# Design review of an antibody Fv against ribosomal protein eL33

The starting design was an antibody Fv placed against the large ribosomal subunit protein eL33 of Ignisphaera aggregans, covering a patch of strands and loops rich in basic residues.

Target sequence: MSYVSSSTRGIIIGYRKSRARQYCNQVLVKLFTDPKNVARFIGANVVVKDFYNNIYRGRVVRVHSYRNCVVIARFKPNIPGQAIGLYVDLFKT

Starting design: VH: QVQLVQSGAEVKKPGSSVKVSCKASGYTFRDYDMHWVRQAPGQGLEWMGVIDPLYNLTDYNQRFKGRVTITADESTSTAYMELSSLRSEDTAVYYCAREDDDYYALDYWGQGTLVTVSS VL: DIVMTQTPLSLSVTPGQPASISCRSSRSLQDSDGNTYLHWYLQKPGQSPQLLIYKVSNRFIGVPDRFSGSGSGTDFTLKISRVEAEDVGVYYCSQSFLQPFTFGQGTKLEIK

The two are predicted to dock like this:
């Protein structure tokens, strides 16, 4: 059992807009948290499981919108388009 | 190529509102966040807020206590900033500036709009 | 709010001589992936600000190679190897790590 200092759920709302292919591994995630808490999740782990039980792991890079609780998360490997609209778990240890 | 053209200078009375426009060209408007930054005479730069026109997301500097509203019209590639309940200390040049998500910096700026608030 | 502190606030330089401007942030501007959200802008007299350096050390397109940026953590430096007349203006460091985005006070560069 590891201690988790902050955790929340979220939903992937779309790919990060970018001119370069390296940003197709980055997505916008709306967090289900209070706006004042959203900055706590910078650097947090992001985990999503698709319908086929594939697990994708990413990390919060930065806050995109504080009022709307939207962050940018980078995944490795790139996350497929079918992950748009999936719920994710976010946690920081 | 990338160009941000702002509306002209304005003279306003205290307590009124001003709405500054910023028309973008030379790029796909919805793909880049638009920021607003102001500069009082002889002073530095103060960030006011941002809009993501693709997802219609806004954030504001809380120093303005809800007096700022930023909007965008995709059909005209134009962003707007409205500042209400104007005070004399709101006299400044107001800039729009585009953020590139590769740079995370404000790469292209409008020419600025002088707003003068006087009694 | 992240405070950005520039030194010096004013600088007079003989053409051809180097110039150096320091910027200190009140906290680290680096994310967990190693990106550092520190940028430099130049505002020439009567003009809008223009981007010079993004993410500490990357020159924006069209910026001469006599401009260079360095630093890490909370301490950053902009250097001009040989100052030219066209470099006159006010230099600002800025952070885009956390909102509100903030700027240093500015450093006015003049030719002497």
């Amino acid at each position: 059992m590891s201690y988790v200092s902050s955790s929340t759920r979220g939903i992937i709302i779309g790919y990060r807009k970018s001119r370069a292919r390296q940003y197709c591994n980055q997505v916008l995630v709306k967090l289900f948290t209070d706006p004042k808490n959203v900055a706590r999740f910078i650097g947090a782990n992001v985990v999503v499981k698709d319908f086929y039980n594939n697990i994708y792991r990413g990390r919060v890079v930065r806050v995109h919108s504080y009022r709307n609780c939207v962050v940018i998360a980078r995944f490795k490997p790139n996350i497929p388009g079918q992950a748009i609209g999936l719920y994710v778990d976010l946690f920081k240890t | 190529q990338v160009q941000l053209v702002q509306s002209g200078a304005e003279v306003k009375k205290p307590g009124s509102s001003v709405k500054v426009s910023c028309k973008a060209s030379g790029y796909t408007f919805r793909d880049y966040d638009m920021h607003w930054v102001r500069q009082a005479p002889g002073q530095g730069l103060e960030w006011m807020g941002v809009i993501d026109p693709l997802y219609n997301l806004t954030d504001y500097n809380q120093r303005f206590k809800g007096r700022v509203t930023i909007t965008a019209d995709e059909s005209t590639s134009t962003a707007y900033m409205e500042l209400s309940s104007l005070r004399s200390e709101d006299t400044a040049v107001y800039y729009c500036a585009r953020e590139d998500d590769d740079y995370y910096a404000l790469d292209y700026w409008g020419q600025g709009t002088l707003v003068t608030v006087s009694s | 709010d992240i405070v950005m502190t520039q030194t010096p606030l004013s600088l007079s330089v003989t053409p051809g001589q180097p110039a150096s401007i320091s910027c200190r942030s009140s906290r680290s501007l680096q994310d967990s992936d190693g990106n550092t959200y520190l940028h430099w802008y130049l505002q020439k007299p009567g003009q809008s600000p223009q981007l010079l350096i993004y993410k500490v050390s990357n020159r924006f397109i069209g910026v001469p190679d006599r401009f260079s940026g360095s630093g890490s953590g909370t301490d950053f430096t902009l250097k001009i190897s040989r100052v030219e007349a066209e470099d006159v203006g006010v230099y600002y460091c800025s952070q885009s790590f956390l909102q509100p985005f903030t700027f240093g006070q500015g450093t006015k560069l003049e030719i002497k």

Residues are numbered sequentially along each chain, not by an antibody scheme. Binder residues carry the prefix VH or VL, and those without it belong to the target. All structures and changes in binding were computational predictions, and none was measured in the lab.

CDR-H2 lay across the strands, with VH Y55 against L28, VH L57 against V70 and VH D59 beside the stretch from S65 to R67. Acidic side chains met the target's positive charges: VH D33 and VH D52 paired with K17, VH D101 with R16, VH E99 with R62 and VL D33 with R74. CDR-L3 reached R62 and Y66. Each variant was compared with the reference, meaning the best design up to that point.

## VH D to S at position 59

Mutating D to S at position 59 of VH made the modelled interface deteriorate sharply. This CDR-H2 aspartate had hydrogen-bonded to S65 and to the backbone of Y66 and R67. Serine is shorter and uncharged, so it probably could not span that network, although the variant had no reliable pose in which to check. The starting design remained the reference.

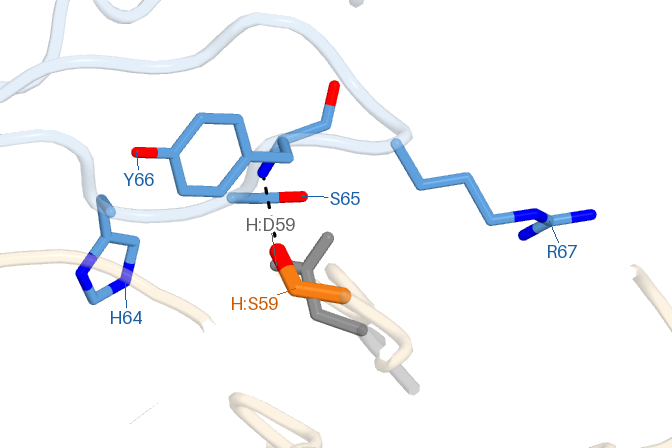
VH D to S at position 59 beside H64, S65, Y66 and R67, with the old side chain in gray, the new one in orange and target residues in blue. Here and below, any dashes link polar atoms that lie close in one sampled model; some don't hold up in repeat predictions, and the text doesn't count them.

## VL Y to D at position 37

With Y to D at position 37 of VL, predicted binding was essentially unchanged, and the mutation was not kept. The CDR-L1 tyrosine had rested against R62, and the aspartate formed a salt bridge with the same arginine. The charge pair may simply have made up for the lost ring contact.

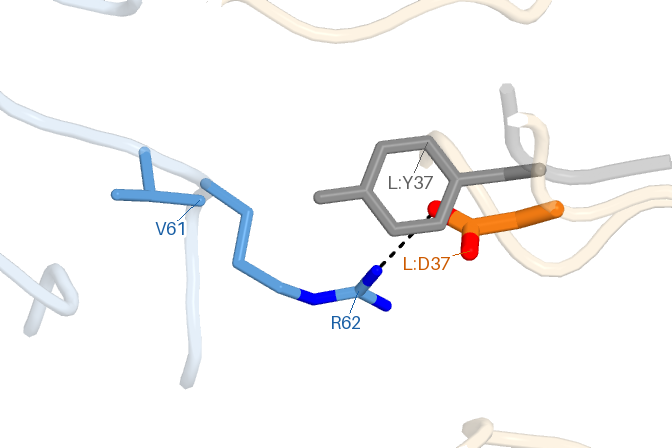
VL Y to D at position 37, shown with V61 and R62.

## VH D to L at position 102

The modelled interface also held level after D to L at position 102 of VH, so the reference stood. In CDR-H3, leucine still lay against Y23 but could not hydrogen-bond to it, and the backbone bond between VH D101 and R16 disappeared. Packing on Y23 seemed to be enough in this background.

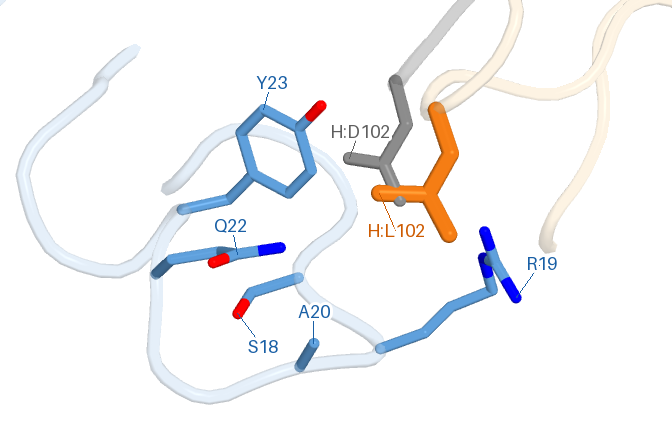
VH D to L at position 102, near R19, Q22 and Y23.

## VL L to T at position 98

The variant with L to T at position 98 of VL was expected to be a stronger binder and became the reference. The CDR-L3 leucine had only grazed I42 and Y66, whereas threonine hydrogen-bonded to Y66. Exchanging a poorly engaged hydrophobic group for a small polar one with a partner plausibly explained the gain, which came even though VL Y37 loosened from R62.

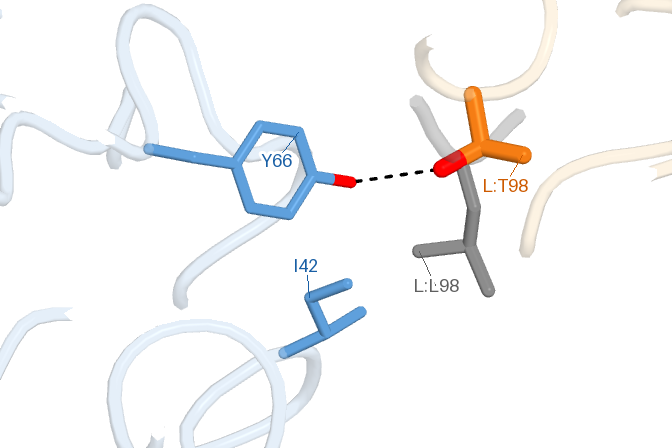
VL L to T at position 98, with I42 and Y66.

## VH D to I at position 52 and VL Y to T at position 37

Combining D to I at position 52 of VH with Y to T at position 37 of VL gave a much weaker predicted binder, which was discarded. It could not be placed on the target with confidence. In the reference, VH D52 hydrogen-bonded to H64, which an isoleucine side chain cannot do, while VL Y37 hardly reached R62. That made the VH mutation the likelier cause, though the pair did not isolate it.

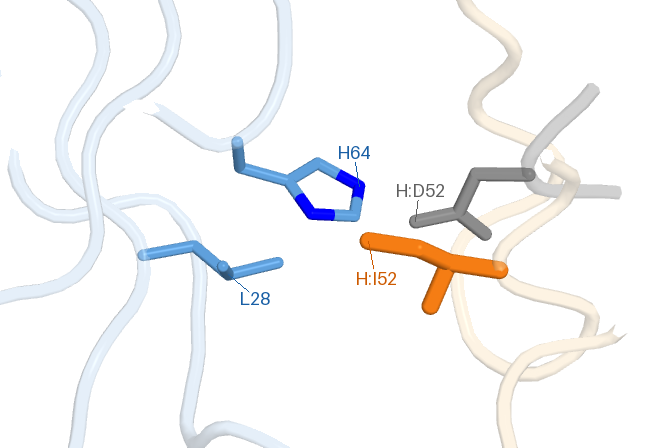
VH D to I at position 52, next to L28 and H64.

## VH D to T at position 101

The modelled interface improved with D to T at position 101 of VH, and this mutation joined VL T98 in the reference. Threonine gave up the salt bridge to R16, kept the backbone hydrogen bond to it and packed against K17. Next door, VH D102 gained a salt bridge with R19, while VH Y55 lost its bond to the Y15 backbone. CDR-H3 had carried a run of acidic residues, and removing one may have let the loop settle better against the target.

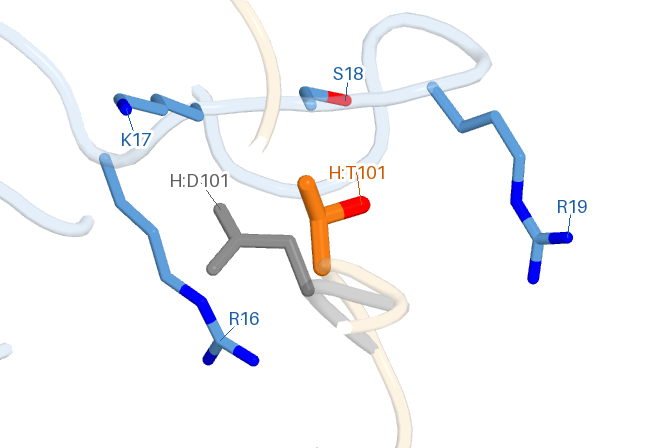
VH D to T at position 101, alongside the target loop from R16 to R19.

## VH D to A at position 31

A weaker binder was expected from D to A at position 31 of VH, and it was set aside. Both side chains made only marginal contact with K17 from CDR-H1, so the contacts did not explain the result. A loss of longer-range attraction to the basic surface was one possibility.

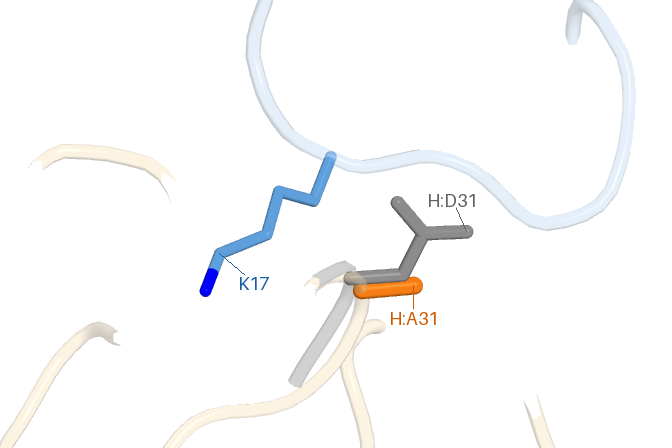
VH D to A at position 31, shown with K17.

## VL F to H at position 97

Changing F to H at position 97 of VL made no appreciable difference to the modelled interface, and the reference stayed. Either ring only brushed R62. Elsewhere, VL D31 gained a salt bridge with R62 and VL S32 a hydrogen bond to the V61 backbone, but VL D33 lost its pairing with R74 and VL T98 its bond to Y66. These changes appeared to cancel.

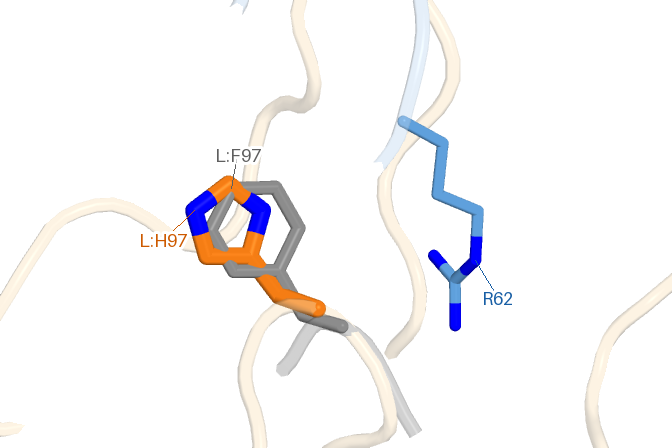
VL F to H at position 97, beside R62.

## VH D to L at position 52 and L to K at position 54

Two VH mutations, D to L at position 52 and L to K at position 54, caused a large deterioration in the modelled interface and were dropped. VH D52 had paired with K17 and hydrogen-bonded to H64, and VH L54 had packed against K17. Their replacements scarcely met the target. K17 also lost its bonds to VH R30 and VH D33, the latter turning to R16 and H64. Removing an acid and adding a lysine probably spoiled the site that held K17, but the share of each mutation was unknown.

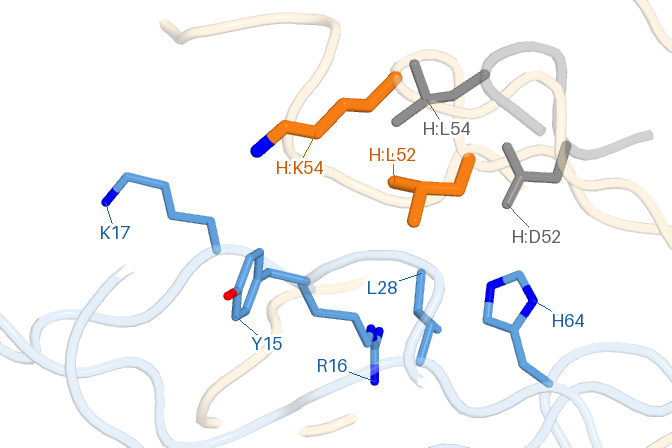
VH D to L at position 52 and L to K at position 54, with Y15, R16, K17, L28 and H64.

## VH D to G at position 102

After D to G at position 102 of VH, the design was expected to bind more weakly, so the aspartate stayed. By now it formed a salt bridge with R19 as well as bonding to and packing against Y23. Glycine did none of this, and new packing of VH Y104 on R16 did not compensate. Since leucine had been tolerated in the starting design, the position seemed to need a side chain that reached Y23, though the lost R19 pairing or glycine's flexibility could also have mattered.

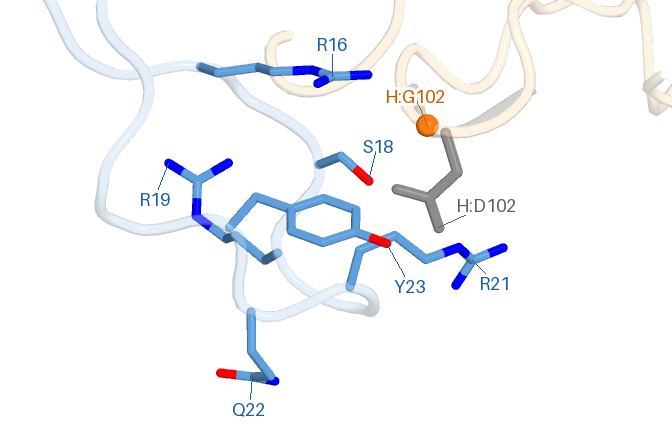
VH D to G at position 102, among R16, R19, Q22 and Y23.

## VH Y to G at position 104 and VL Q to I at position 99

The modelled interface deteriorated greatly when Y to G at position 104 of VH accompanied Q to I at position 99 of VL, and neither was retained. The tyrosine had hydrogen-bonded to R16 and leaned on R62, whereas glycine made no lasting contact. Isoleucine largely lost the glutamine's packing on Y66. The Fv shifted, and VH D102 lost its R19 salt bridge and Y23 packing. Either mutation could have removed a support for the original pose.

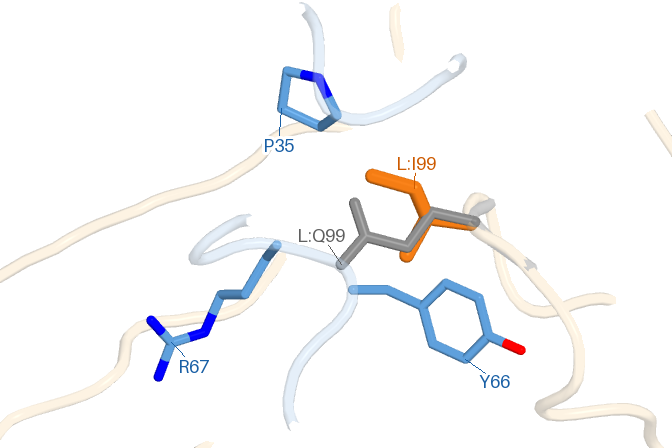
VL Q to I at position 99 near P35, Y66 and R67, with the earlier binder superposed on the variant's pose.

## VH D to W at position 52 and Y to F at position 55

A variant carrying D to W at position 52 and Y to F at position 55, both in VH, was expected to be a far weaker binder and went no further. No dependable pose emerged. Phenylalanine could in principle have preserved the tyrosine's packing on I13 and L28, whereas bulky tryptophan could not reproduce the aspartate's hold on both K17 and H64. Suspicion again fell on VH position 52, without a single mutation to confirm it.

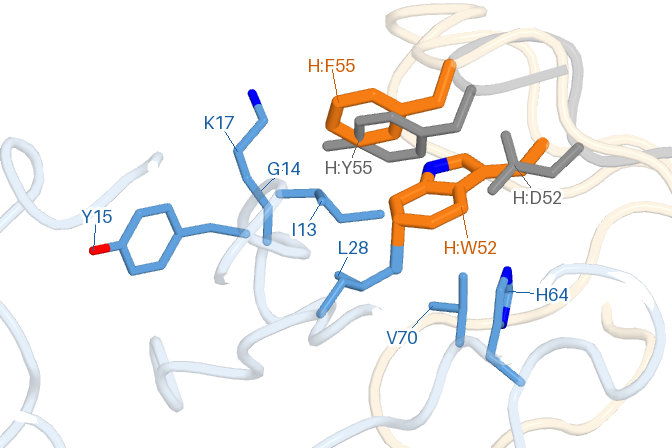
VH D to W at position 52 and Y to F at position 55, with I13, Y15, K17, L28 and H64.

## VL S to N at position 96

S to N at position 96 of VL made the modelled interface deteriorate and was not adopted. The backbone hydrogen bond to R62 survived and VH Y55 regained its bond to Y15, but VL T98 no longer bonded to Y66. The larger side chain may have nudged CDR-L3 out of place. That lost bond was an incomplete explanation, since it had also vanished without net cost in the variant at VL position 97.

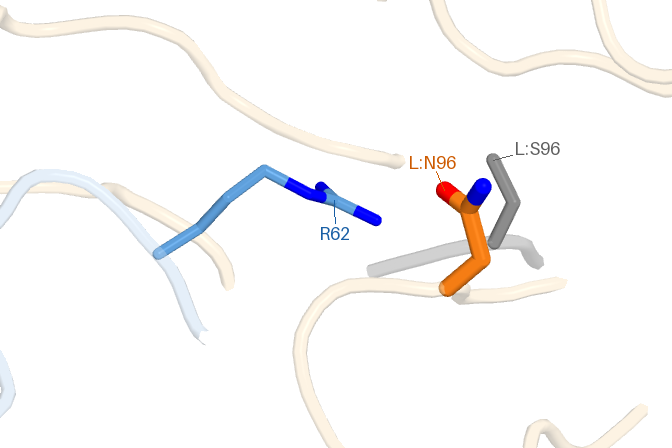
VL S to N at position 96, next to R62.

## VH Y to Q at position 32 and VL Q to L at position 99

Predicted binding was much weaker with Y to Q at position 32 of VH plus Q to L at position 99 of VL, so the reference held. VH Y32 had only skimmed K17 and R19, while VL Q99 had packed against Y66. The variant's placement was too uncertain to show new contacts. An aliphatic residue at VL position 99 had again coincided with a large loss, and again another mutation clouded the cause.

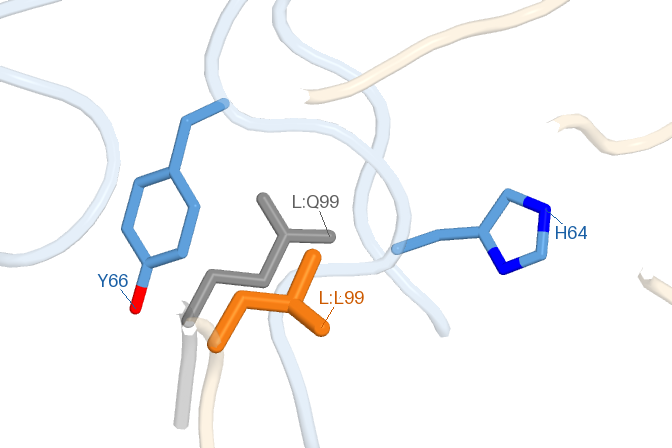
VL Q to L at position 99, shown with H64 and Y66.

## VH Y to F at position 32 and Y to L at position 104

Together, Y to F at position 32 and Y to L at position 104 of VH left the modelled interface about as good as before, and they were not carried forward. Phenylalanine settled against R19. Leucine kept the packing on R62 but lacked the hydrogen bond to R16, and contacts in CDR-H2 and CDR-H3 were reshuffled. Set beside the glycine variant, this suggested that bulk mattered more than the hydroxyl at VH position 104.

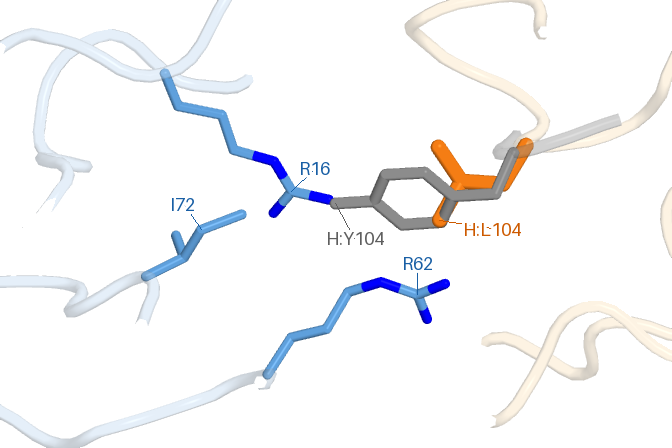
VH Y to L at position 104, with R16, R62 and I72.

## VH D to I at position 100

The mutation D to I at position 100 of VH was expected to yield a weaker binder and was rejected. The aspartate had formed a salt bridge with R19, which isoleucine hardly contacted. VH D102 switched from R19 to R16, and VH T101 lost its backbone bond to R16. Farther away, VL D33 released R74 while VL D31 picked up R62. The acid at VH position 100 probably helped align CDR-H3 with the target loop.

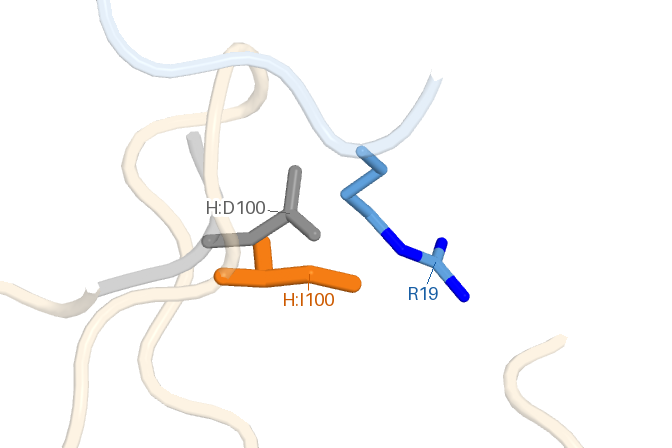
VH D to I at position 100, beside R19.

## VL D to N at position 33

With D to N at position 33 of VL, the modelled interface deteriorated, and the reference was kept. The salt bridge from CDR-L1 to R74 gave way to glancing contact with V61 and R74, although VH Y55 recovered its bond to Y15. Because asparagine is nearly the same size as aspartate, the result pointed to the charge as the useful feature.

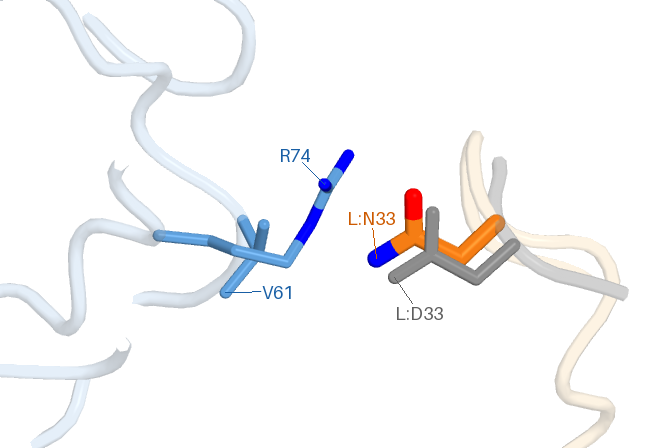
VL D to N at position 33, near V61 and R74.

## VL F to H at position 97 and Q to H at position 99

Pairing F to H at position 97 with Q to H at position 99 in VL improved the modelled interface, and both mutations entered the reference. VL H97 now made a backbone hydrogen bond to R62, and VL H99 maintained the packing on Y66, perhaps with a better fit of ring against ring. VH T58 gained a backbone bond to S65, while VH L57 lost its packing and VH D59 its hydrogen bond there. As VL H97 alone had been neutral, the gain seemed to need VL H99, either by itself or in cooperation with the other histidine.

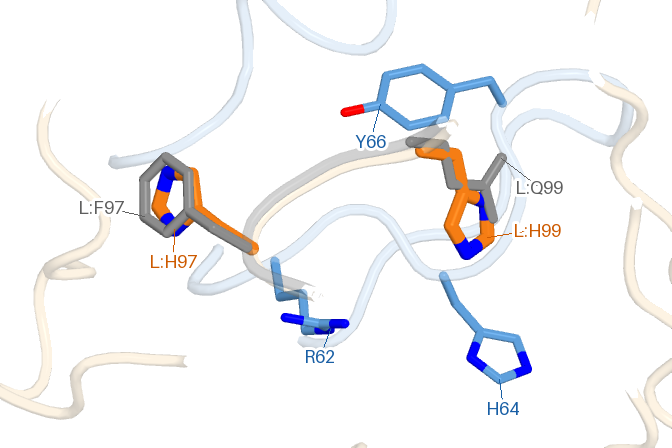
VL F to H at position 97 and Q to H at position 99, with R62, H64 and Y66.

## The final design

The best design overall combined D to T at position 101 of VH with three VL mutations: F to H at position 97, L to T at position 98 and Q to H at position 99. Its interface was modelled with confidence, and it was expected to be a far stronger binder than the starting design.

Final design: VH: QVQLVQSGAEVKKPGSSVKVSCKASGYTFRDYDMHWVRQAPGQGLEWMGVIDPLYNLTDYNQRFKGRVTITADESTSTAYMELSSLRSEDTAVYYCAREDTDYYALDYWGQGTLVTVSS VL: DIVMTQTPLSLSVTPGQPASISCRSSRSLQDSDGNTYLHWYLQKPGQSPQLLIYKVSNRFIGVPDRFSGSGSGTDFTLKISRVEAEDVGVYYCSQSHTHPFTFGQGTKLEIK

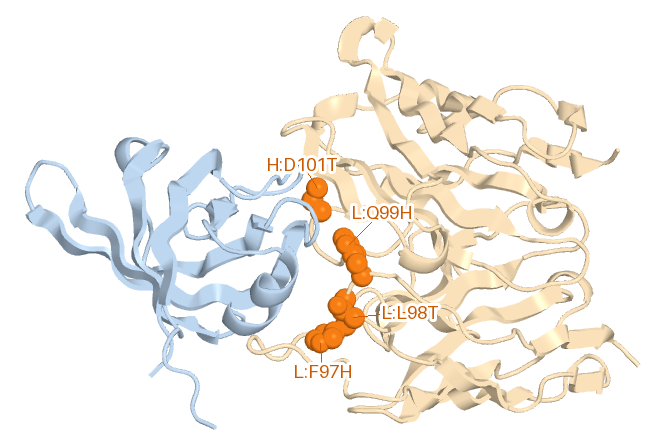
The whole final complex, with the target in pale blue, the binder in pale orange and side chains that differ from the start as orange spheres.

## What this target wants from a binder

The predictions favored acidic side chains at particular places: VH D59 against the backbone of Y66 and R67, VH D100 near R19 and VL D33 near R74, although the last two salt bridges were not evident in the final model. VH D52, between K17 and H64, also looked important, but was only ever mutated alongside another residue. VH D31 was preferred to alanine despite little direct contact. Negative charge was not a general recipe, since an added acid at VL position 37 gained nothing and threonine outdid aspartate at VH position 101.

Around those charges, the models favored side chains large enough to pack on Y23 from VH position 102 and on R62 from VH position 104, with VH Y55 and VH L57 covering the strands. Facing R62 and Y66, they preferred a polar CDR-L3, with a small serine at VL position 96 and a hydrogen-bonding threonine between two histidines. The changes to avoid were shortening VH D59, neutralizing VH D100 or VL D33, and placing glycine at VH position 102. On the less direct evidence of paired mutations, the predictions also disfavored hydrophobic residues at VH position 52, lysine at VH position 54, glycine at VH position 104 and aliphatic residues at VL position 99.